Scientist: The target is a bacterial carbohydrate kinase PfkB domain-containing protein.

Target sequence: MTIGRDSTNEITINDAEARQLTEESNLVKAARWIMGRGPKHVVIKKGEHGAFLFSGSTVFFAPAYPLESVFDPTGAGDSFAGGFIGYLAATGDLSEDNMRKAVVYGSAMGSFAVEKFSNERTIELTRPEIEARVREFHRLVAFEAPLSA

Starting minibinder sequence: RRDFEDVRGFKLRNRKNKTLSLYAKDERRFDDGRSSFILFYIRFGDEVTPIFFIDDDDSGFSFPSFFFSAFAFANRFDDPEYDVEPFDFRFRR

In silico complex, binder last:
């Protein structure tokens, strides 16, 4: 089985290629390699650090929410992927700007999953609670950019 | 190589608009149990957008857990103008 690109066909990687990907420490190289084989976007979740989104020639990063106590990290990846895909499904917009938002909403959902009472939290979360966490992510990284000359 | 007829997928339906179709193919895990490689295919109408997803610090990707999270999130974020229907989870075969 080989990795390839086709508009209607399977994109796959073999065991040797998968092993090479896990050993590649340069995320840009890894993402470029993957996108050369067909995928339009690559999301790389780096656990407690955050997640990268590679789209075309751009890179976006959303940090993980800093928590003093991580009760149970089990399922954080599932919740991240769920928030990411769920946001895209709800908005129906696959533009790069919206993909970036989806990554942040994914990070927000992952952050709730690792909290003390994560068992059924994703089911009981409300939109205002999720949006409040997203605003905290904005505060976490935002700064005034230099004015262009 | 996975059997081509073994496709996991689900749909999110919007009553006012086209069906969003999503399926995940080719999840892999290595012996270290750390990395999951998932290829999502997202379809709006005739266009299919493949998104490659890597989670390099998870003890394992749970498709049922992911499914619940995605569905629950979409229902919370749907605009009042849209109806979101429950979607079928299609098993391989």
């Amino acid at each position: 089985m080989t990795i390839g690109r086709d508009s209607t066909n399977e994109i796959t990687i073999n065991d040797a290629e998968a092993r090479q990907l896990t050993e590649e420490s340069n995320l840009v190289k890894a993402a470029r390699w993957i996108m050369g084989r067909g995928p339009k976007h690559v999301v790389i979740k780096k656990g407690e650090h955050g997640a990268f989104l590679f789209s075309g020639s751009t890179v976006f990063f959303a940090p993980a929410y800093p928590l003093e106590s991580v009760f149970d990290p089990t399922g954080a990846g599932d919740s991240f992927a769920g928030g990411f895909i769920g946001y895209l499904a709800a908005t129906g917009d696959l533009s790069e700007d919206n993909m970036r938002k989806a990554v942040v909403y994914g990070s927000a959902m992952g952050s709730f999953a690792v909290e003390k009472f994560s068992n059924e939290r994703t089911i009981e979360l409300t939109r205002p609670e999720i949006e409040a966490r997203v605003r905290e992510f904005h505060r976490l990284v935002a700064f005034e950019a230099p004015l262009s000359a | 190589r996975r059997d081509f007829e073994d496709v996991r997928g689900f749909k999110l339906r919007n009553r006012k608009n086209k069906t969003l179709s999503l399926y995940a193919k080719d999840e892999r895990r290595f012996d270290d149990g750390r990395s999951s490689f998932i290829l999502f295919y997202i379809r709006f109408g005739d266009e299919v957008t493949p998104i490659f997803f890597i989670d390099d610090d998870d003890s394992g990707f749970s498709f049922p857990s992911f499914f619940f999270s995605a569905f629950a999130f979409a229902n919370r974020f749907d605009d009042p103008e849209y109806d979101v229907e429950p979607f079928d989870f299609r098993f391989r075969r």

Every structure and effect on binding discussed here is computed rather than measured.

For the first round, true or false: compared with the starting design, F52V/D56E/R76A alters binding very little.

Colleague: False; predicted binding improves greatly. On the binder's fourth strand, Val52 keeps phenylalanine's contacts with target Ile34 and Pro39 and its backbone hydrogen bonds. In the following loop, Glu56 retains the salt bridge to target Lys46 and, being longer, also reaches Ile44. Helix residue Ala76 gives up arginine's hydrogen bonds to the target backbone. The added reach may help, but no change can be credited alone. This variant becomes the baseline.

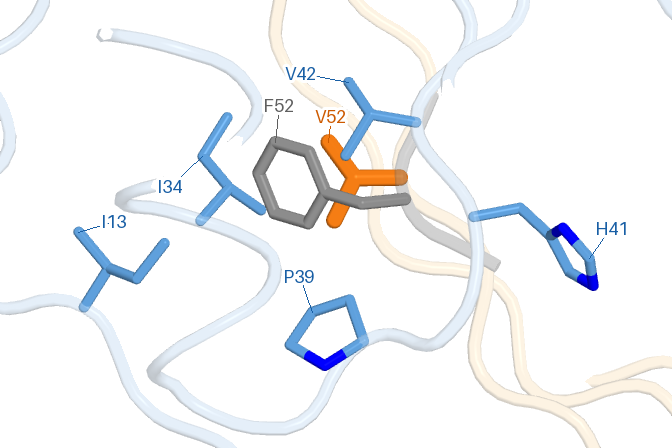
F52V beside target Ile34 and Pro39, with the old side chain gray, the new one orange and target residues blue. The close-ups each come from a single predicted structure, whose polar contacts are dashed; the text goes by what most predictions agree on, which may be fewer bonds.

Scientist: Is D3I/P50S/A74V likely to strengthen binding?

Colleague: Yes, that is the prediction. Binder Ser50 trades proline's contacts with target Ile11 and Pro39 for extra hydrogen bonds to the Lys40 and His41 backbone. Unlike proline, serine has a backbone NH, which plausibly improves strand pairing. Binder Val74 settles against target Gly86, which alanine only grazed, while position 3 makes no lasting contact. All three changes join the baseline.

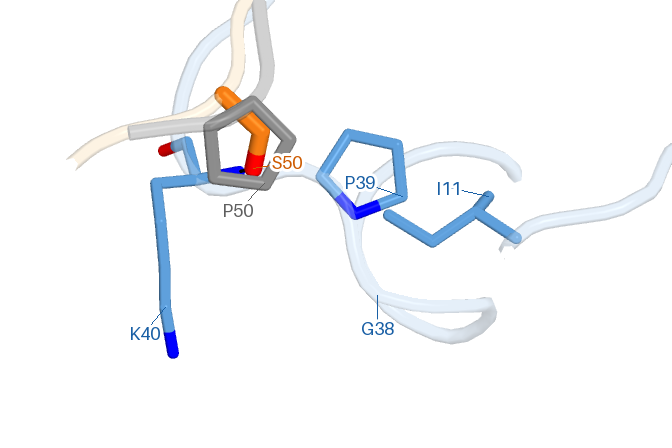
P50S with target Ile11, Pro39 and Lys40.

Scientist: Does the L20Y/F30Q/D78E variant retain less affinity than the baseline?

Colleague: Yes, it is predicted to retain far less, and the binder shifts position. Its strand residue Leu20 rests against target Leu88 and Ala89, whereas tyrosine only brushes Ala89. Loop residue Gln30 loses phenylalanine's hold on target Ala18 and Thr22, and binder Glu78 hardly engages. Lost hydrophobic contact is a likely cause. The baseline stays.

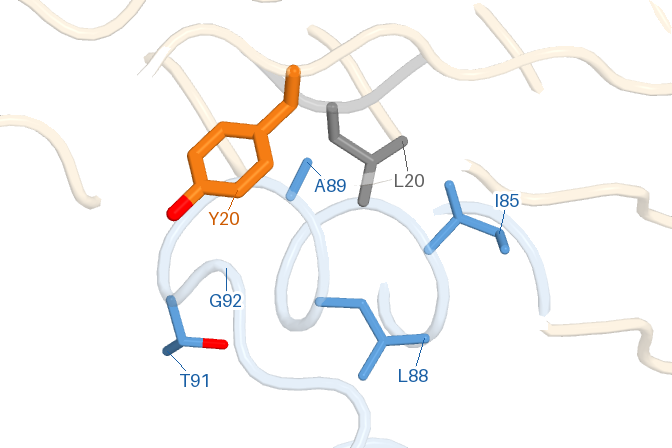
L20Y near target Leu88 and Ala89.

Scientist: What happens to binding when the binder carries E27F/F68S/Y82F?

Colleague: Predicted binding stays about level, so the changes are not kept. Binder positions 27 and 82 have no stable target contact before or after. Ser68 loses phenylalanine's contact with target Ile123, suggesting that this helix position is tolerant.

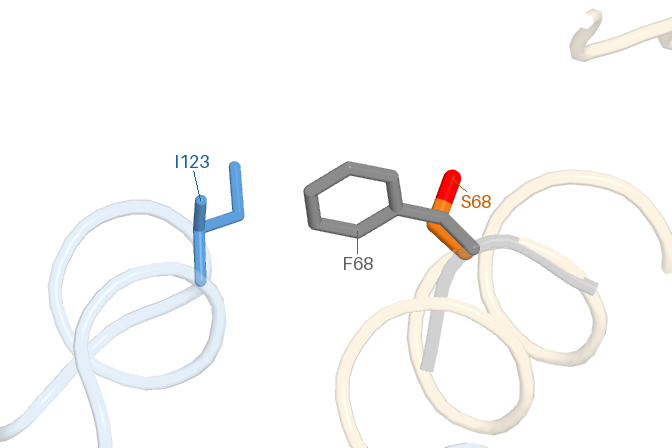
F68S next to target Ile123.

Scientist: Describe how the K25R/F53L/F68S variant binds compared with the baseline.

Colleague: It is predicted to bind more weakly and is set aside. Binder Arg25 swaps lysine's salt bridge with target Glu10 for a hydrogen bond to the Ile11 backbone. Binder Leu53 still meets target Val43, Phe80 and Ala81, but falls short of Phe84. Since F68S appears in the previous, neutral round, the two strand changes are likelier causes.

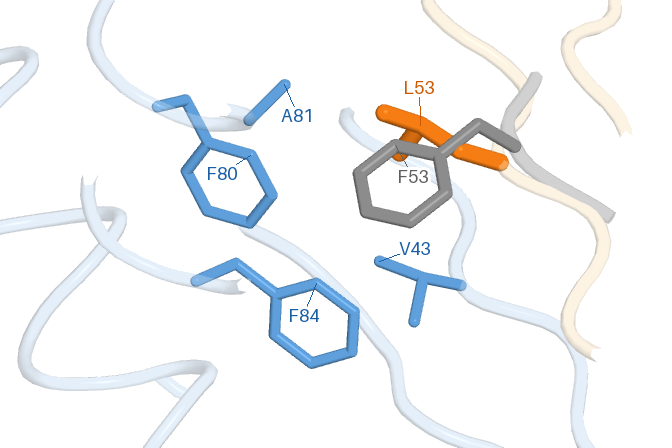
F53L among target Val43, Phe80, Ala81 and Phe84.

Scientist: If K25R/V48E/A70V were made, would you call the result a stronger or weaker binder?

Colleague: Weaker, by prediction, so the baseline stands. Here binder Arg25 keeps the salt bridge to target Glu10 but loses lysine's close packing there. Binder position 48 still only skims target Leu94, and Val70 in the helix adds target Ile85 to alanine's Gly82 contact. Crowding is possible, but these contacts offer no clear explanation.

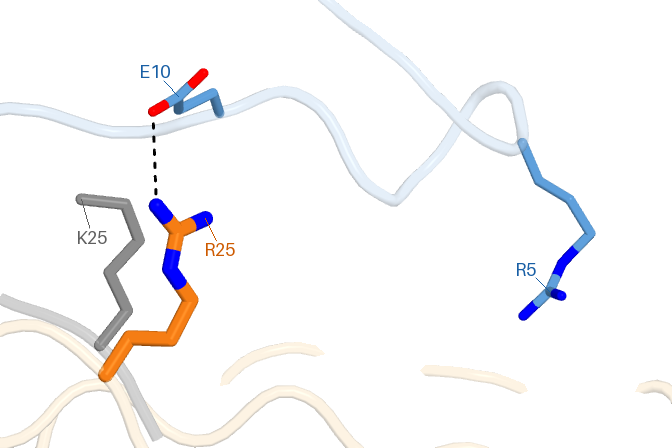
K25R with target Arg5 and Glu10.

Scientist: True or false: compared with the baseline, I42F/S65N/F73M alters binding very little.

Colleague: False; computed binding deteriorates sharply, and the variant is dropped. The binder's Phe73 lies over target Gly83 and Gly86, among Tyr87, Tyr105, Met109 and Ile130. Glycines leave room on a helix for a flat ring; flexible methionine may fill it less well, and it loses Ile130. Meanwhile, binder position 42 switches from target Leu94 to Ile85, and position 65 from target Asp78 to the Gly75 backbone, so the cause may be shared.

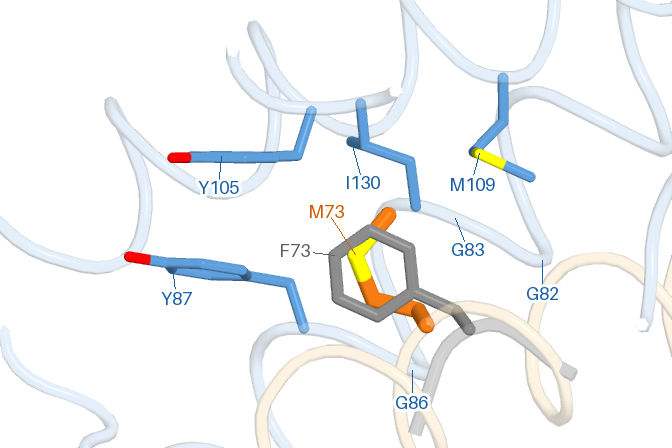
F73M amid target Gly83, Gly86, Tyr87, Tyr105, Met109 and Ile130.

Scientist: Is D26L/R28Y/I54V likely to strengthen binding?

Colleague: No, it is expected to weaken it, and is not adopted. The binder's loop residue Arg28 forms a salt bridge with target Asp15 and a hydrogen bond to the Ile13 backbone; tyrosine replaces these with an Ala18 contact. Binder Val54 preserves isoleucine's interactions and position 26 remains marginal, so losing arginine's polar contacts seems the likeliest cost.

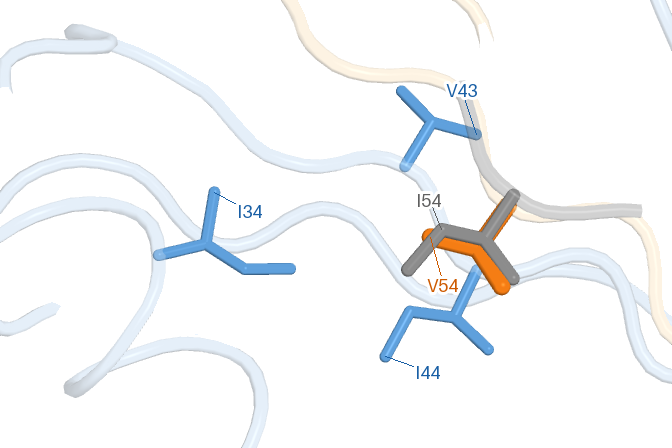
I54V alongside target Val43 and Ile44.

Scientist: Does the L20A/F66L/F73H variant retain less affinity than the baseline?

Colleague: Yes, much less in the prediction, so it is discarded. The smaller binder residues Ala20 and Leu66 lose target Leu88 and Ile85, respectively. Binder His73 keeps phenylalanine's neighbours and adds a hydrogen bond to the target's Gly83 backbone. Thinner packing and a polar ring in a largely nonpolar site may outweigh that bond.

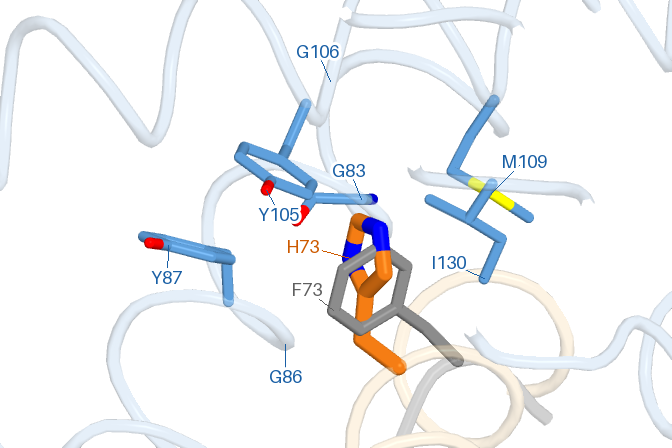
F73H with target Gly83, Tyr87, Tyr105 and Met109.

Scientist: What happens to binding with E56Q/F68I/V74I?

Colleague: Modelled binding deteriorates, leaving the baseline in place. Binder Gln56 offers target Lys46 a neutral hydrogen bond instead of a salt bridge. On the binder helix, Ile68 only grazes target Ile123, and Ile74 meets target Gly86 as valine does. The bridge from binder Lys25 to target Glu10 also disappears, so weaker charge pairing may be responsible.

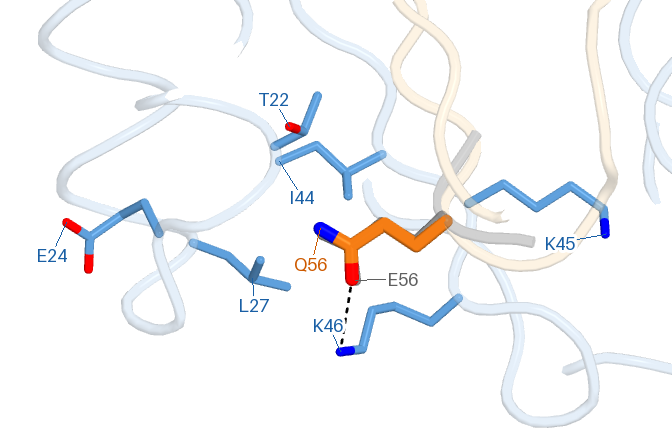
E56Q near target Ile44, Lys45 and Lys46.

Scientist: Describe how D55H/F73H/D78E binds compared with the baseline.

Colleague: Its predicted binding is weaker, and it is not kept. Binder His55 contacts target Gly77 instead of Lys45. Binder His73 this time makes no hydrogen bond and loses target Ile130, while the binder's position 78 stays unengaged. This again fits a preference for phenylalanine at 73, without isolating it.

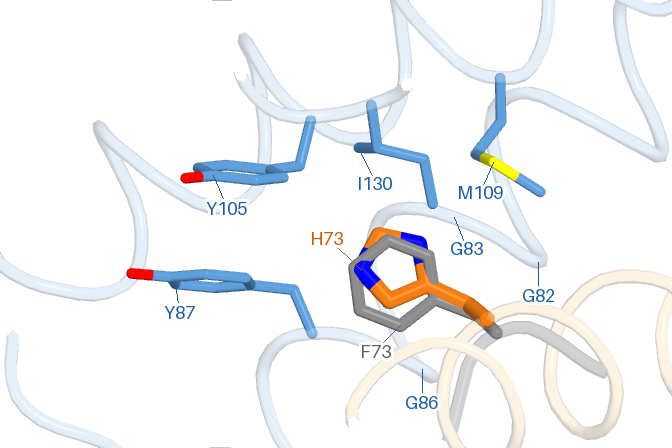
F73H beside target Gly86, Tyr87, Tyr105 and Ile130.

Scientist: Would you call L22V/A70V/F77D a stronger or weaker binder?

Colleague: Weaker, as modelled, so nothing carries forward. The binder's loop residue Phe77 nestles against target Tyr87, Tyr105, Arg127 and Glu131; aspartate scarcely reaches Arg127, despite their opposite charges. Binder Val22 largely withdraws from target Ile85, although Val70 gains contact with it. Losing the broad aromatic surface probably matters.

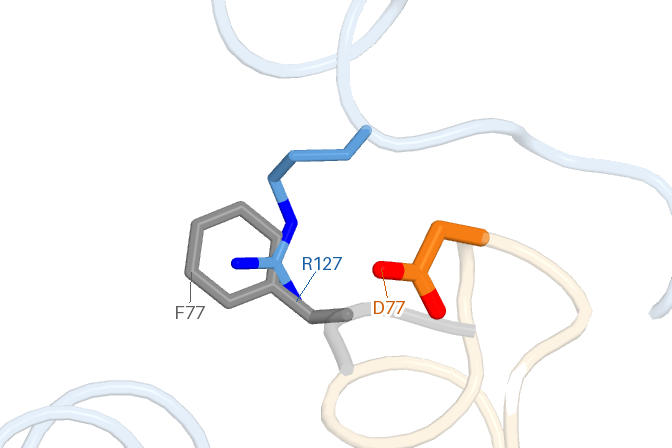
F77D near target Arg127, with the old binder laid onto the new pose.

Scientist: True or false: V52L/F53L/E56W leaves binding close to the baseline.

Colleague: False; predicted binding falls steeply, and the baseline holds. Binder Leu52 matches valine's contacts, but Leu53 again misses target Phe84. Binder Trp56 lies against target Ile44 and Lys46 with no charge for a salt bridge. Backbone pairing survives at all three positions, which points to side-chain fit and charge.

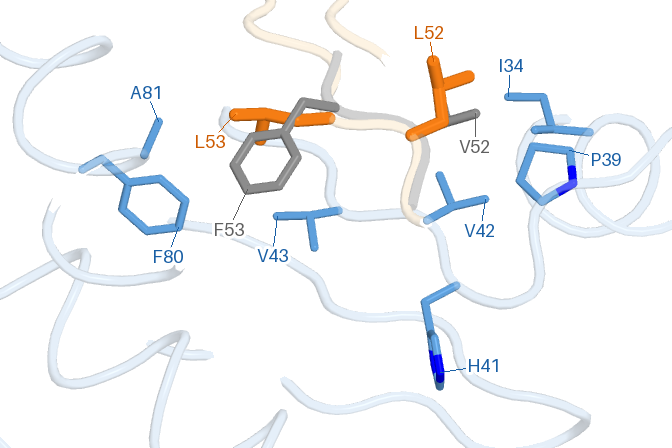
V52L/F53L with target Ile34, Pro39, Val43 and Phe80.

Scientist: Is V48S/E56Q/F73I likely to strengthen binding?

Colleague: No, it is predicted to weaken it greatly, and is set aside. Binder Gln56 finds hydrogen bonds to the backbone of target Leu21, Thr22 and Glu24, but abandons Lys46. The binder's branched Ile73 loses target Gly83, and position 48 remains peripheral. The new bonds apparently cannot make up for the missing charge and ring.

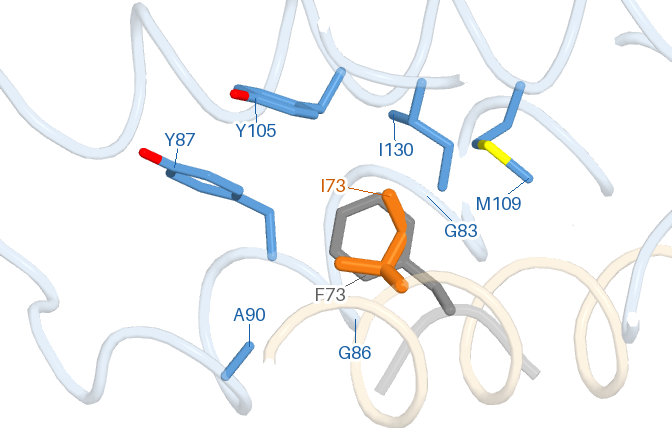
F73I among target Gly83, Gly86, Tyr87 and Tyr105.

Scientist: Does S50L/S59Q/D78L retain less affinity than the baseline?

Colleague: Yes, its computed affinity is far lower, so it is dropped. Binder Leu50 recovers proline's contacts with target Ile11 and Pro39 but loses serine's extra hydrogen bonds. Leucine also has a backbone NH, so any advantage of serine probably involves its small size or hydroxyl too. Binder Gln59 stays marginal and Leu78 gains target Ala90, while the salt bridge to target Glu10 is lost.

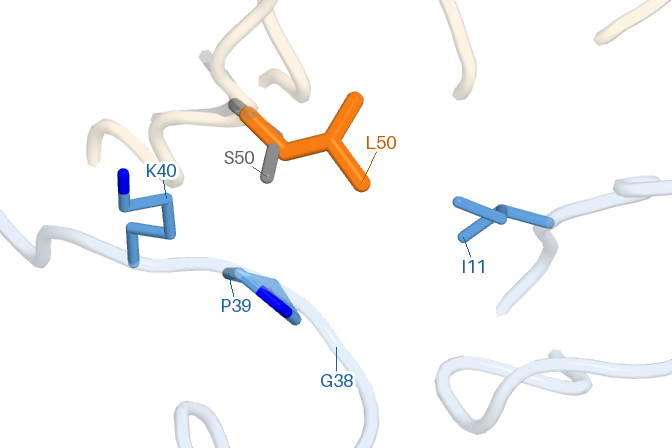
S50L beside target Ile11, Pro39 and Lys40.

Scientist: What happens when the binder carries F61H/S65N/F91H?

Colleague: Binding is expected to stay roughly level, and the baseline is unchanged. Binder His61 gains a hydrogen bond to target Asp78 as Asn65 loses serine's, so the two may offset each other. Binder His91 gives up only a faint contact with target Ile123.

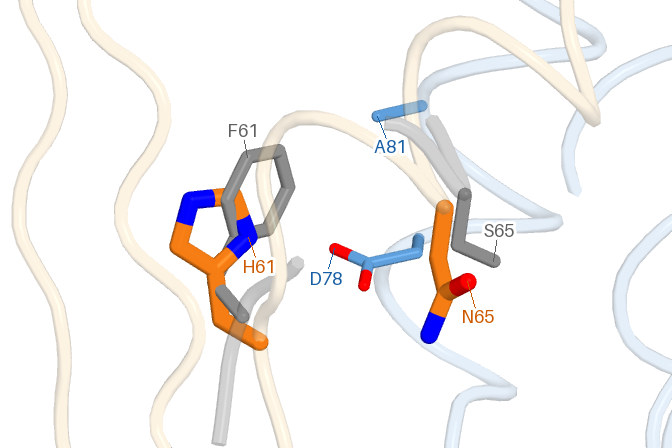
F61H/S65N with target Asp78 and Ala81.

Scientist: Describe how R28Y/V74Y/A76M binds compared with the baseline.

Colleague: It is predicted to bind far more weakly and is not kept. Binder Tyr28 retains the hydrogen bond to target Ile13 but loses the Asp15 salt bridge. On the binder helix, Tyr74 moves from target Gly86 to Ala89 and Ala90, and Met76 adds target Leu125 and Ile130. Their bulk may disturb the helix's seating, since binder Phe77 loses target Tyr87.

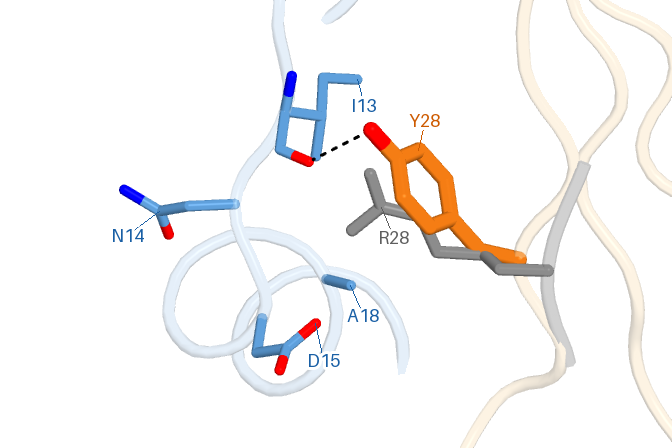
R28Y near target Ile13, Asp15 and Ala18.

Scientist: Which design is best overall?

Colleague: The round two design, carrying D3I/P50S/F52V/D56E/A74V/R76A, with a confidently modelled interface and far better predicted binding than the start.

Final sequence: RRIFEDVRGFKLRNRKNKTLSLYAKDERRFDDGRSSFILFYIRFGDEVTSIVFIDEDDSGFSFPSFFFSAFAFVNAFDDPEYDVEPFDFRFRR

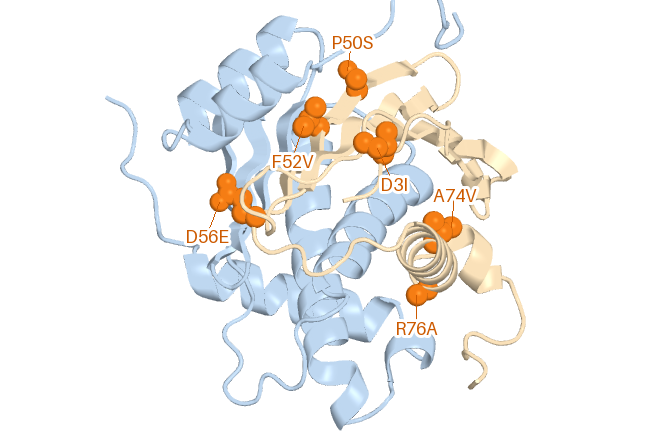
The final complex, with the target pale blue, the binder pale orange and side chains differing from the start as orange spheres.

Scientist: What does this target want from a binder?

Colleague: The predictions favor a binder strand, positions 50 to 56, paired with the backbone of target Lys40 to Lys45. It carries a small polar Ser50, a compact Val52 and an aromatic Phe53 reaching target Phe84. They also favor hydrophobic cover along the target helix around Gly86, from binder Leu20, Leu22, Phe66, Phe73 and Phe77, with small side chains at 70, 74 and 76. Binder Lys25, Arg28 and Glu56 complement target Glu10, Asp15 and Lys46, respectively.

Because the changes come in groups, each preference is an inference. Binder positions 61, 65 and 68 appear more forgiving. The predictions argue against removing those salt bridges, shrinking the main hydrophobic contacts, adding bulk at 50 or 74, or replacing Phe73 with a polar, flexible or branched side chain.